User: The target is an RNase H type-1 domain-containing protein from Microthlaspi erraticum.

Target sequence: MGSAQTDRSTHSGSAPPGERCQIDGAWKVTESRAGLGWYNVDPVSGSILIGSSNLRRGLSPLQTELEALIWAMHSMLAHDKRRINFQTDCAQLVKMVSKPAEWPAFAILLEEVEKYRGMFQEFSLTHIPRTKNTKADKLARSARAQPHDVYYINSVPPAPLPGPA

Starting minibinder: MSRKAFFIFINPDGGFFVIAIDDKGDIDIPKPYKGPNKEETKKLREKVKEKYLKKGYKERPAEKYPR

Predicted starting complex, target first:
């Protein structure tokens, strides 16, 4: 008999069916702000949650992707969503979260990821093609383009259920 | 009843922008709008609102989340 048991959170693309949150960072060397975006659909009710915010532009696009993940994780926890597959079009972000010791320049931000990850019942981060991440991308780029600070979280209720015909 | 919704966000410079979400959950975020003055910007805002209303969207309150 084995005594090892691990609630294995994977950051690969093998997450079970369930609730997803798409994320994206929008970074541009010519802009003073970077943008963060996330998009979540409740698979039971169909409610949509969106996040769009900006912040002072960090040093790199990869830092902005990590900031988008951190904000999305915090946002899901604030909405009592503790079983989430986060999806990113940044393969390097997936690698970084899986092997954080290899990225000492991001140690503080990766420590924050680890803090939030411990609050999830089920956490995964998987790579998706950019063409499947357009919603999060639009939210991030829109926030980056704003000439002022923005921090928006909004919901859209589900469509009414079809009635008996 | 459709889930189609739009949010209008007023910018500090007097302009505005829209986030619109259709029945499929697809997002439309046009470039920010601003007329040459407050009165023209208000007219533009009403025109944009009318466009979404004619397409069956409902206006929902834009919520700014405090930091």
């Amino acid at each position: 008999m084995g005594s090892a048991q691990t609630d294995r959170s994977t950051h690969s693309g093998s997450a079970p069916p369930g609730e997803r949150c798409q994320i994206d960072g929008a970074w541009k060397v010519t802009e003073s702000r970077a943008g963060l975006g996330w998009y979540n659909v409740d698979p039971v009710s169909g409610s949509i949650l969106i996040g769009s915010s900006n912040l002072r532009r960090g040093l790199s696009p990869l830092q902005t992707e990590l900031e988008a993940l951190i904000w999305a994780m915090h946002s899901m926890l604030a909405h009592d969503k503790r079983r989430i597959n986060f999806q990113t079009d940044c393969a390097q972000l997936v690698k970084m979260v899986s092997k954080p010791a290899e990225w000492p320049a991001f140690a503080i931000l990766l420590e924050e990821v680890e803090k939030y990850r411990g609050m999830f019942q089920e956490f995964s981060l998987t790579h998706i093609p950019r063409t499947k991440n357009t919603k999060a991308d639009k939210l991030a780029r829109s926030a980056r383009a704003q000439p002022h600070d923005v921090y928006y979280i909004n919901s859209v209720p589900p469509a009414p259920l079809p009635g008996p015909a | 009843m459709s889930r189609k919704a739009f949010f209008i966000f007023i910018n500090p410079d007097g302009g505005f922008f829209v986030i619109a979400i259709d029945d499929k959950g697809d997002i439309d975020i046009p470039k920010p709008y601003k007329g040459p003055n407050k009165e023209e910007t208000k007219k533009l805002r009403e025109k944009v609102k009318e466009k979404y209303l004619k397409k069956g969207y409902k206006e929902r309150p834009a919520e700014k989340y405090p930091r």

Advisor: All structures and binding changes here are computed predictions, not measurements.

User: Binder Phe17 touches target Gln146 and Tyr152; binder Ile29 touches target Lys138, Leu139 and Ser142. Should I expect p.Phe17His + p.Ile29Thr to boost binding?

Advisor: No, expect little change, so the starting design remains the template. His17 adds hydrogen bonds to both partners, while Thr29 keeps only Ser142. Gains and losses may cancel.

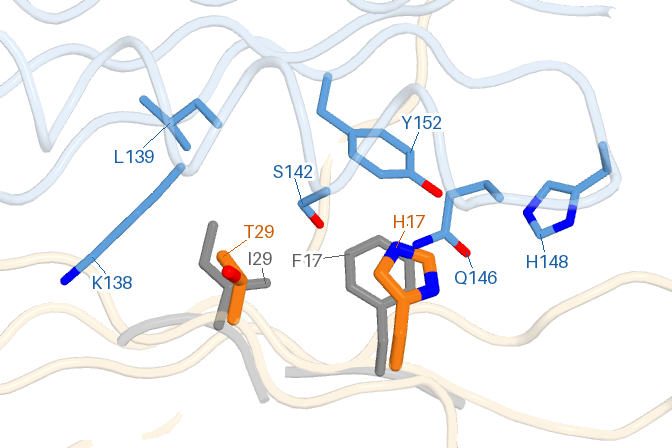
The p.Phe17His + p.Ile29Thr swaps, old side chains gray and new orange, with target Ser142, Gln146 and Tyr152 in blue. The close-ups each come from a single predicted structure, whose polar contacts are dashed; the text follows the consensus of the predictions, so the two can differ.

User: Phe7, on the binder's first strand, lies against target Asn154 and Val156. How would p.Phe7Gln change engagement?

Advisor: Predicted engagement weakens, and no reliable pose emerges. Polar glutamine probably suits the greasy Val156 less well.

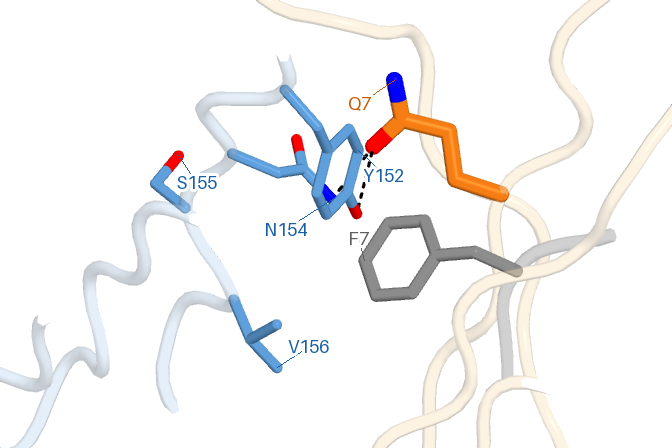
The p.Phe7Gln swap near target Asn154 and Val156.

User: Binder Glu63 shares a backbone hydrogen bond with target Asn154. Does p.Phe7Gly + p.Glu63Leu bind more tightly or loosely than the template?

Advisor: More loosely, by prediction, with no dependable placement. Losing Phe7's packing is a plausible cause, though either swap could contribute.

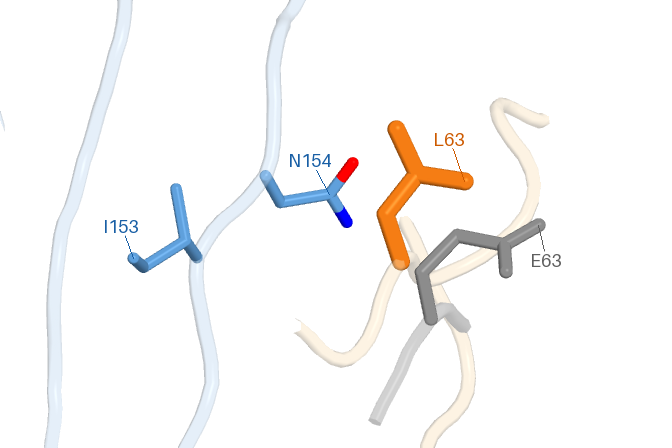
The p.Glu63Leu swap beside target Ile153 and Asn154.

User: Binder Phe9 rests on target Tyr152. Does p.Phe9Gln retain less affinity?

Advisor: No, modelled affinity is about the same. Gln9 still meets Tyr152, so the ring seems dispensable, although some contacts elsewhere disappear.

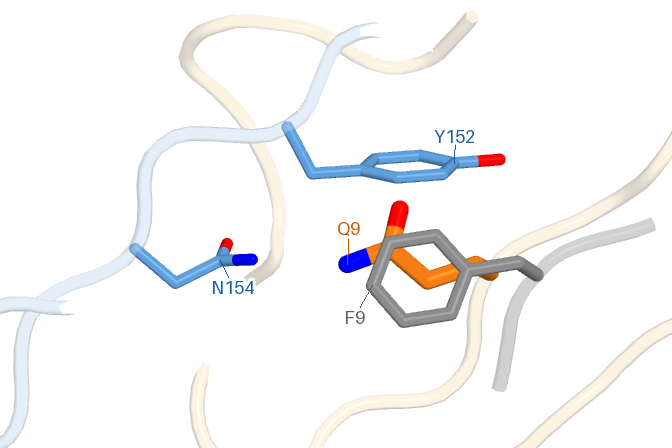
The p.Phe9Gln swap with target Tyr152 and Asn154.

User: Binder Ile27 nestles against target Tyr39, Lys135 and Leu139, with a backbone hydrogen bond to Lys138. Should I expect a boost from p.Ile27Thr + p.Glu63Arg?

Advisor: No, expect a steep decline. The pose is uncertain. Threonine may be too polar for that patch, but the charge reversal at 63 could also matter.

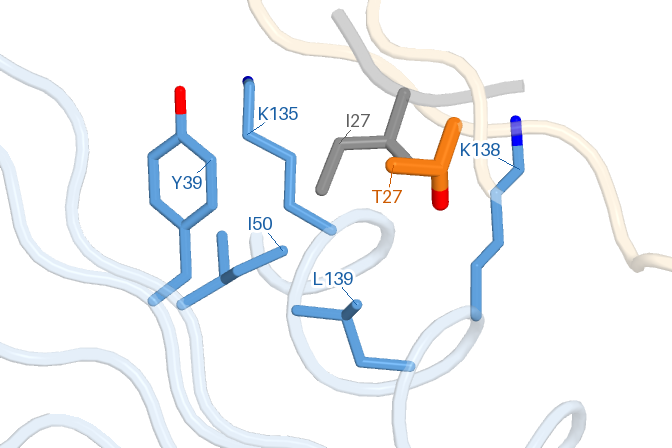
The p.Ile27Thr swap among target Tyr39, Lys135 and Leu139.

User: Binder Arg3 hydrogen-bonds to the target's Gly46 backbone and touches its Ile48 and Ala159. How would p.Arg3Met + p.Phe7Trp change engagement?

Advisor: Computed engagement weakens. Met3 keeps only Ile48, while Trp7 reaches target Ile50 and hydrogen-bonds to Asn154. The binder shifts and loses packing against target Val156, perhaps to accommodate the larger ring.

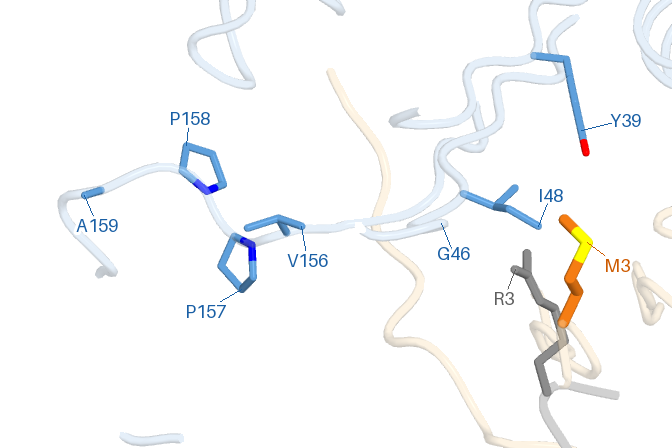
The p.Arg3Met swap near target Gly46, Ile48 and Ala159.

User: Does the p.Arg3Tyr + p.Ile29Thr variant bind more tightly or loosely?

Advisor: Neither; it is predicted to bind about as well. Tyr3 touches just target Ala159, and Thr29 just Ser142. New packing elsewhere, including binder Ile19 against target Leu139, may compensate.

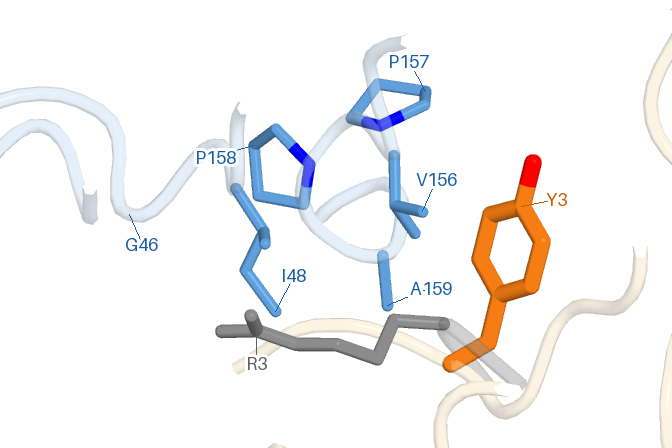
The p.Arg3Tyr swap near target Ile48 and Ala159.

User: Ile21, on the binder's second strand, contacts target Ile48, Ile50 and Val156. Does p.Arg3Gln + p.Ile21Tyr retain less affinity?

Advisor: Yes, expect less. No trustworthy pose is available, but tyrosine might crowd that aliphatic patch, and glutamine might forfeit Arg3's contacts.

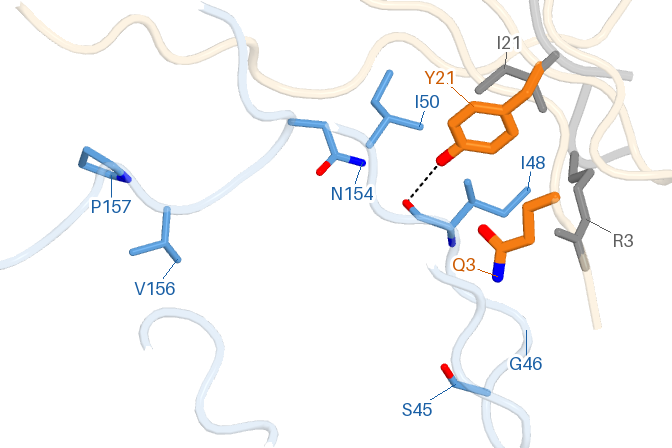
The p.Arg3Gln + p.Ile21Tyr swaps with target Gly46, Ile48, Ile50 and Val156.

User: Should I expect p.Phe9Tyr + p.Ile27Val to boost binding?

Advisor: No, expect no real change. Tyr9 keeps target Tyr152 and hydrogen-bonds to Asn154. Val27 loses target Lys135 but holds Tyr39 and Leu139, suggesting a smaller hydrophobic branch can serve.

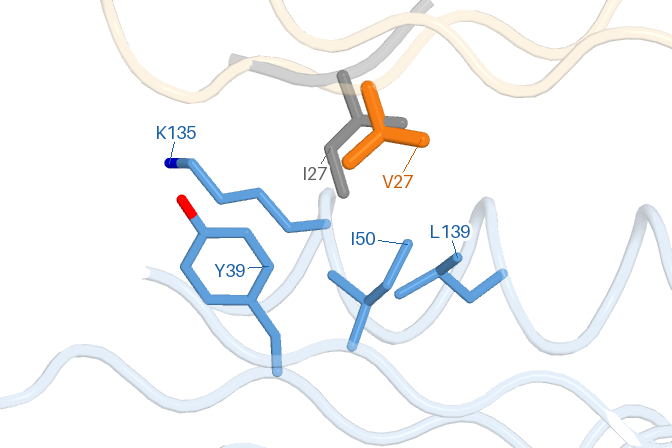
The p.Ile27Val swap beside target Tyr39 and Leu139.

User: Pro66, in the binder's tail with Glu63, has no stable target contact. How would p.Glu63Gln + p.Pro66Glu change engagement?

Advisor: It strengthens predicted engagement, and this variant becomes the template. Gln63 keeps the backbone bond to target Asn154 and Glu66 finds no lasting partner, so the contacts do not explain the gain.

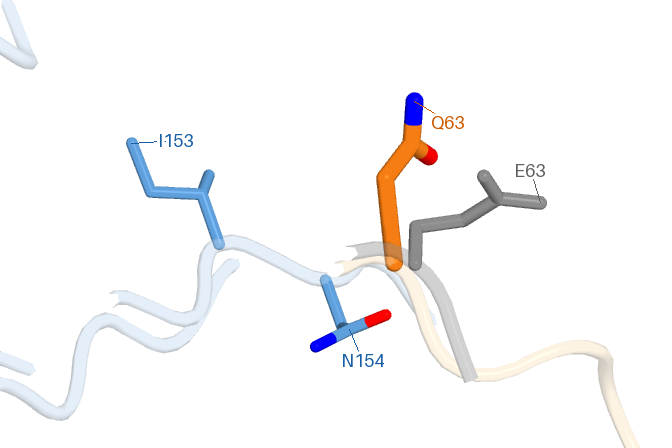
The p.Glu63Gln swap beside target Ile153 and Asn154.

User: Binder Tyr65 pairs backbones with target Tyr151 and leans on it and Ile153. Does p.Phe7Leu + p.Tyr65His bind more tightly or loosely than the new template?

Advisor: More tightly, by prediction, and both swaps carry forward. His65 preserves those contacts, while Leu7 keeps target Asn154 but loses Val156. Neighboring packing rearranges, with no clear cause for the gain, and neither swap can be credited alone.

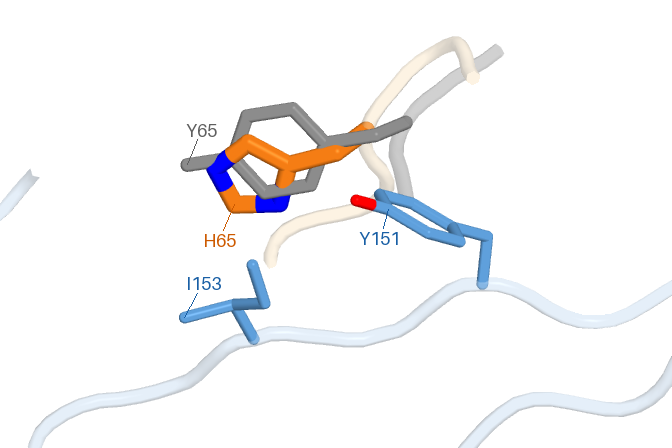
The p.Tyr65His swap with target Tyr151 and Ile153.

User: Binder Glu66 now grazes target Tyr151, and Ile27 holds its original patch. Does p.Ile27Tyr + p.Glu66Gln retain less affinity?

Advisor: Yes, far less is predicted, with no settled pose. Tyrosine may be too bulky between target Tyr39 and the helix carrying Leu139, though its effect is not isolated.

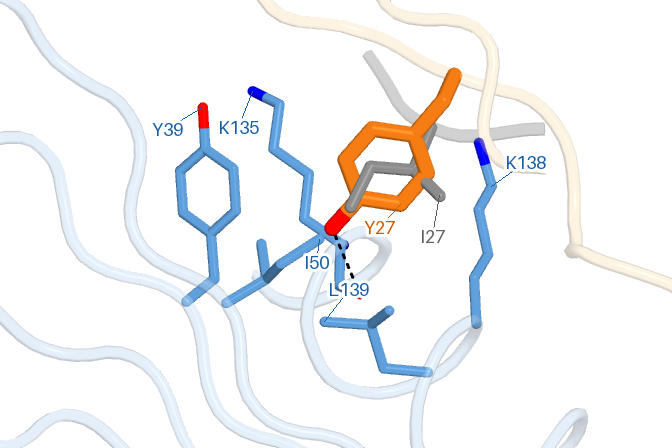
The p.Ile27Tyr swap among target Tyr39, Lys138 and Leu139.

User: Binder Arg67 now hydrogen-bonds to the backbones of target Asn54 and Val150 and touches Tyr151; binder Ile21 meets target Ile48 and Val156. Should I expect a boost from p.Ile21Val + p.Arg67Tyr?

Advisor: No, expect a large decline. Val21 loses Ile48, and Tyr67 hydrogen-bonds instead to target Trp71, Ser75 and Tyr151. Binder His65 loses its backbone pairing, so the new bonds may come at the cost of the tail's alignment.

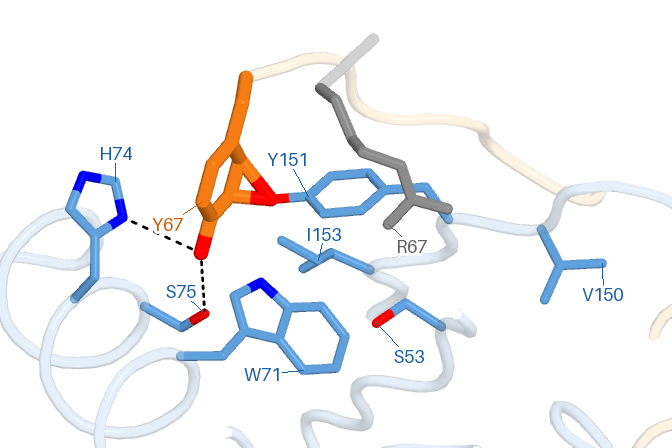
The p.Arg67Tyr swap near target Trp71, Ser75 and Tyr151.

User: Binder Phe17 still touches target Gln146 and Tyr152. How would p.Phe17Tyr + p.Arg67Lys change engagement?

Advisor: Modelled engagement weakens sharply. Tyr17 keeps both partners, but Lys67 lacks the bonds to target Asn54 and Val150. Arginine's forked tip probably bridges backbone groups that lysine cannot, although Tyr17 may share responsibility.

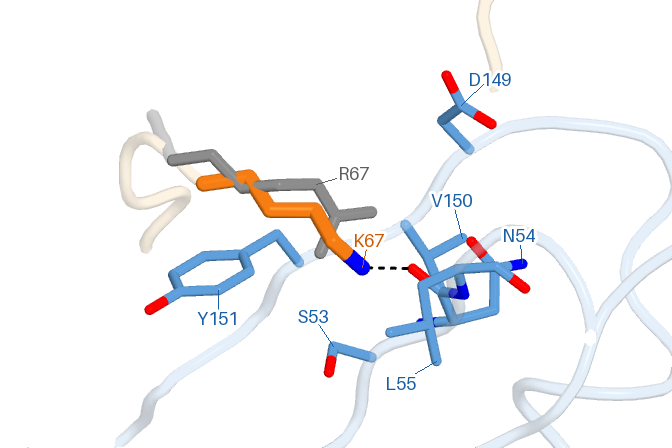
The p.Arg67Lys swap with target Asn54, Val150 and Tyr151.

User: Binder Met1 lies against target Pro158, Ala159 and Leu161. Does p.Met1Phe bind more tightly or loosely?

Advisor: Far more loosely, by prediction. Phe1 makes no persistent contact, suggesting that flexible methionine fits this target loop better than a rigid ring.

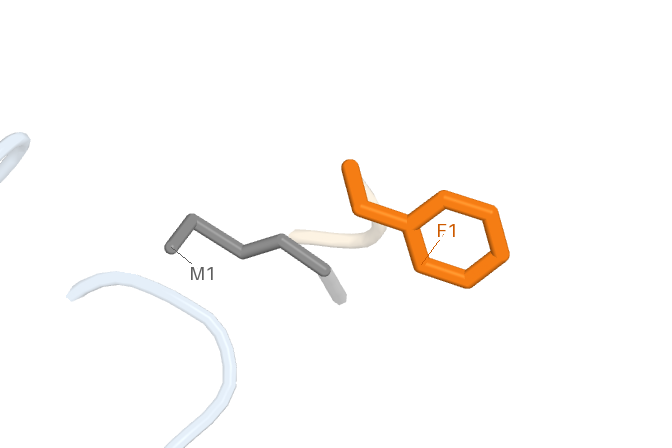
The p.Met1Phe swap, with the old binder overlaid on the new pose and no target residue near enough to draw.

User: Binder Arg3 now touches only target Ile48. Does p.Arg3Tyr alone retain less affinity?

Advisor: No, it is predicted to hold more, and joins the template. Tyr3 keeps Ile48, hydrogen-bonds to the target's Gly46 backbone and contacts its Pro157 and Pro158, likely favorable partners for an aromatic ring. The earlier neutral result involves another template and an accompanying swap, so context seems to matter.

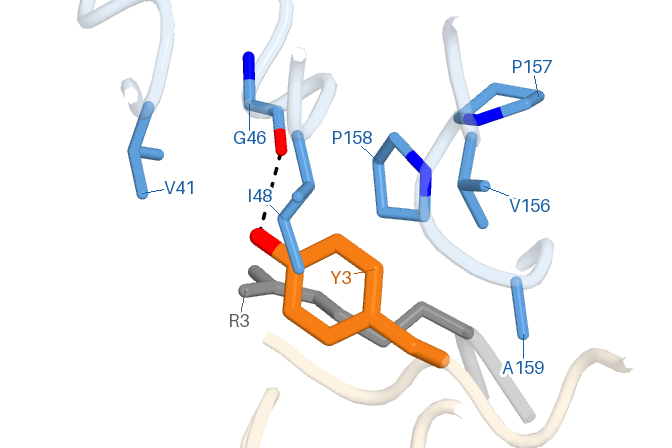
The p.Arg3Tyr swap among target Gly46, Ile48, Pro157 and Pro158.

User: With those Tyr3 contacts in place, should I expect a boost from p.Tyr3Gly + p.Glu66Trp?

Advisor: No, expect a severe decline. Gly3 has no stable partner, and Trp66 only brushes target Tyr151. Binder Ser2 also loses its backbone pairing with target Ala159, suggesting that tyrosine steadies the N-terminus.

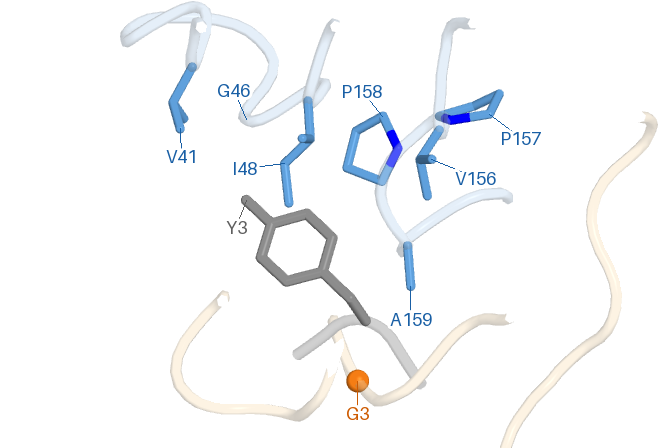
The p.Tyr3Gly swap near target Ile48, Pro157 and Pro158.

User: Binder Ile19 touches target Ile50; binder Ile29 still spans target Lys138, Leu139 and Ser142. How would p.Ile19Val + p.Ile29Ala change engagement?

Advisor: Predicted engagement weakens. Both shorter side chains only skim the target, probably leaving the interface underfilled.

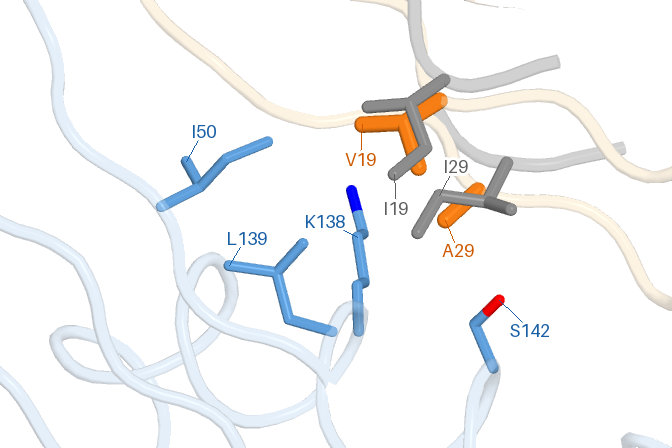
The p.Ile19Val + p.Ile29Ala swaps with target Ile50, Lys138, Leu139 and Ser142.

User: Binder Lys64 rests against target Tyr152. Does p.Lys64Tyr bind more tightly or loosely?

Advisor: Neither; computed binding is similar, so lysine stays. Tyr64 makes the same contact, which apparently needs no positive charge.

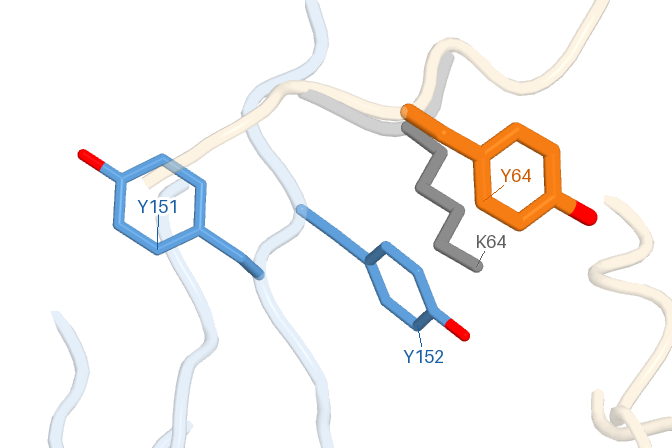
The p.Lys64Tyr swap beside target Tyr151 and Tyr152.

User: Which design is best overall?

Advisor: The template carrying p.Arg3Tyr + p.Phe7Leu + p.Glu63Gln + p.Tyr65His + p.Pro66Glu. It is predicted to bind far better than the start, with a confidently modelled interface.

Its sequence: MSYKAFLIFINPDGGFFVIAIDDKGDIDIPKPYKGPNKEETKKLREKVKEKYLKKGYKERPAQKHER

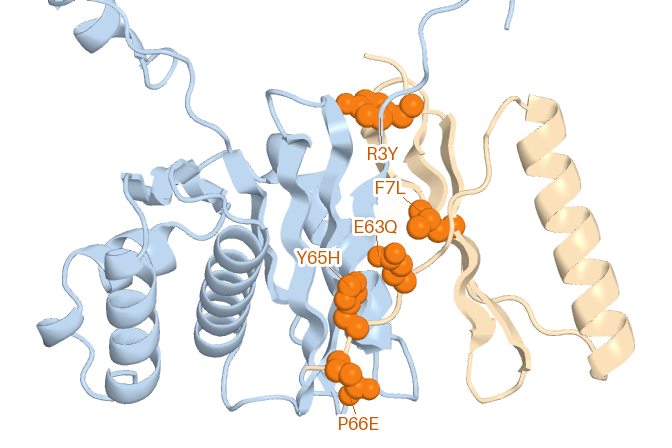
The final complex, target pale blue and binder pale orange, with changed side chains as orange spheres.

User: What does this target want from a binder?

Advisor: The predictions favor a hydrophobic center held at both ends. Centrally, binder isoleucines 19, 21, 27 and 29 cover target Tyr39, Ile48, Ile50, Leu139 and Val156, with leucine or phenylalanine nearby at binder position 7.

At the N-terminus, they favor flexible Met1 and aromatic, hydrogen-bonding Tyr3 against the target's proline-rich loop. In the tail, they favor His65 pairing backbones with target Tyr151, and Arg67 bridging target Asn54 and Val150. Binder positions 9 and 64 look tolerant.

They disfavor phenylalanine at 1 and glutamine at 7. Less certainly, because the swaps come in pairs, they argue against replacing Arg67, glycine at 3 or 7, tryptophan at 7, tyrosine at 21 or 27, threonine at 27, and shortening 19 and 29 together.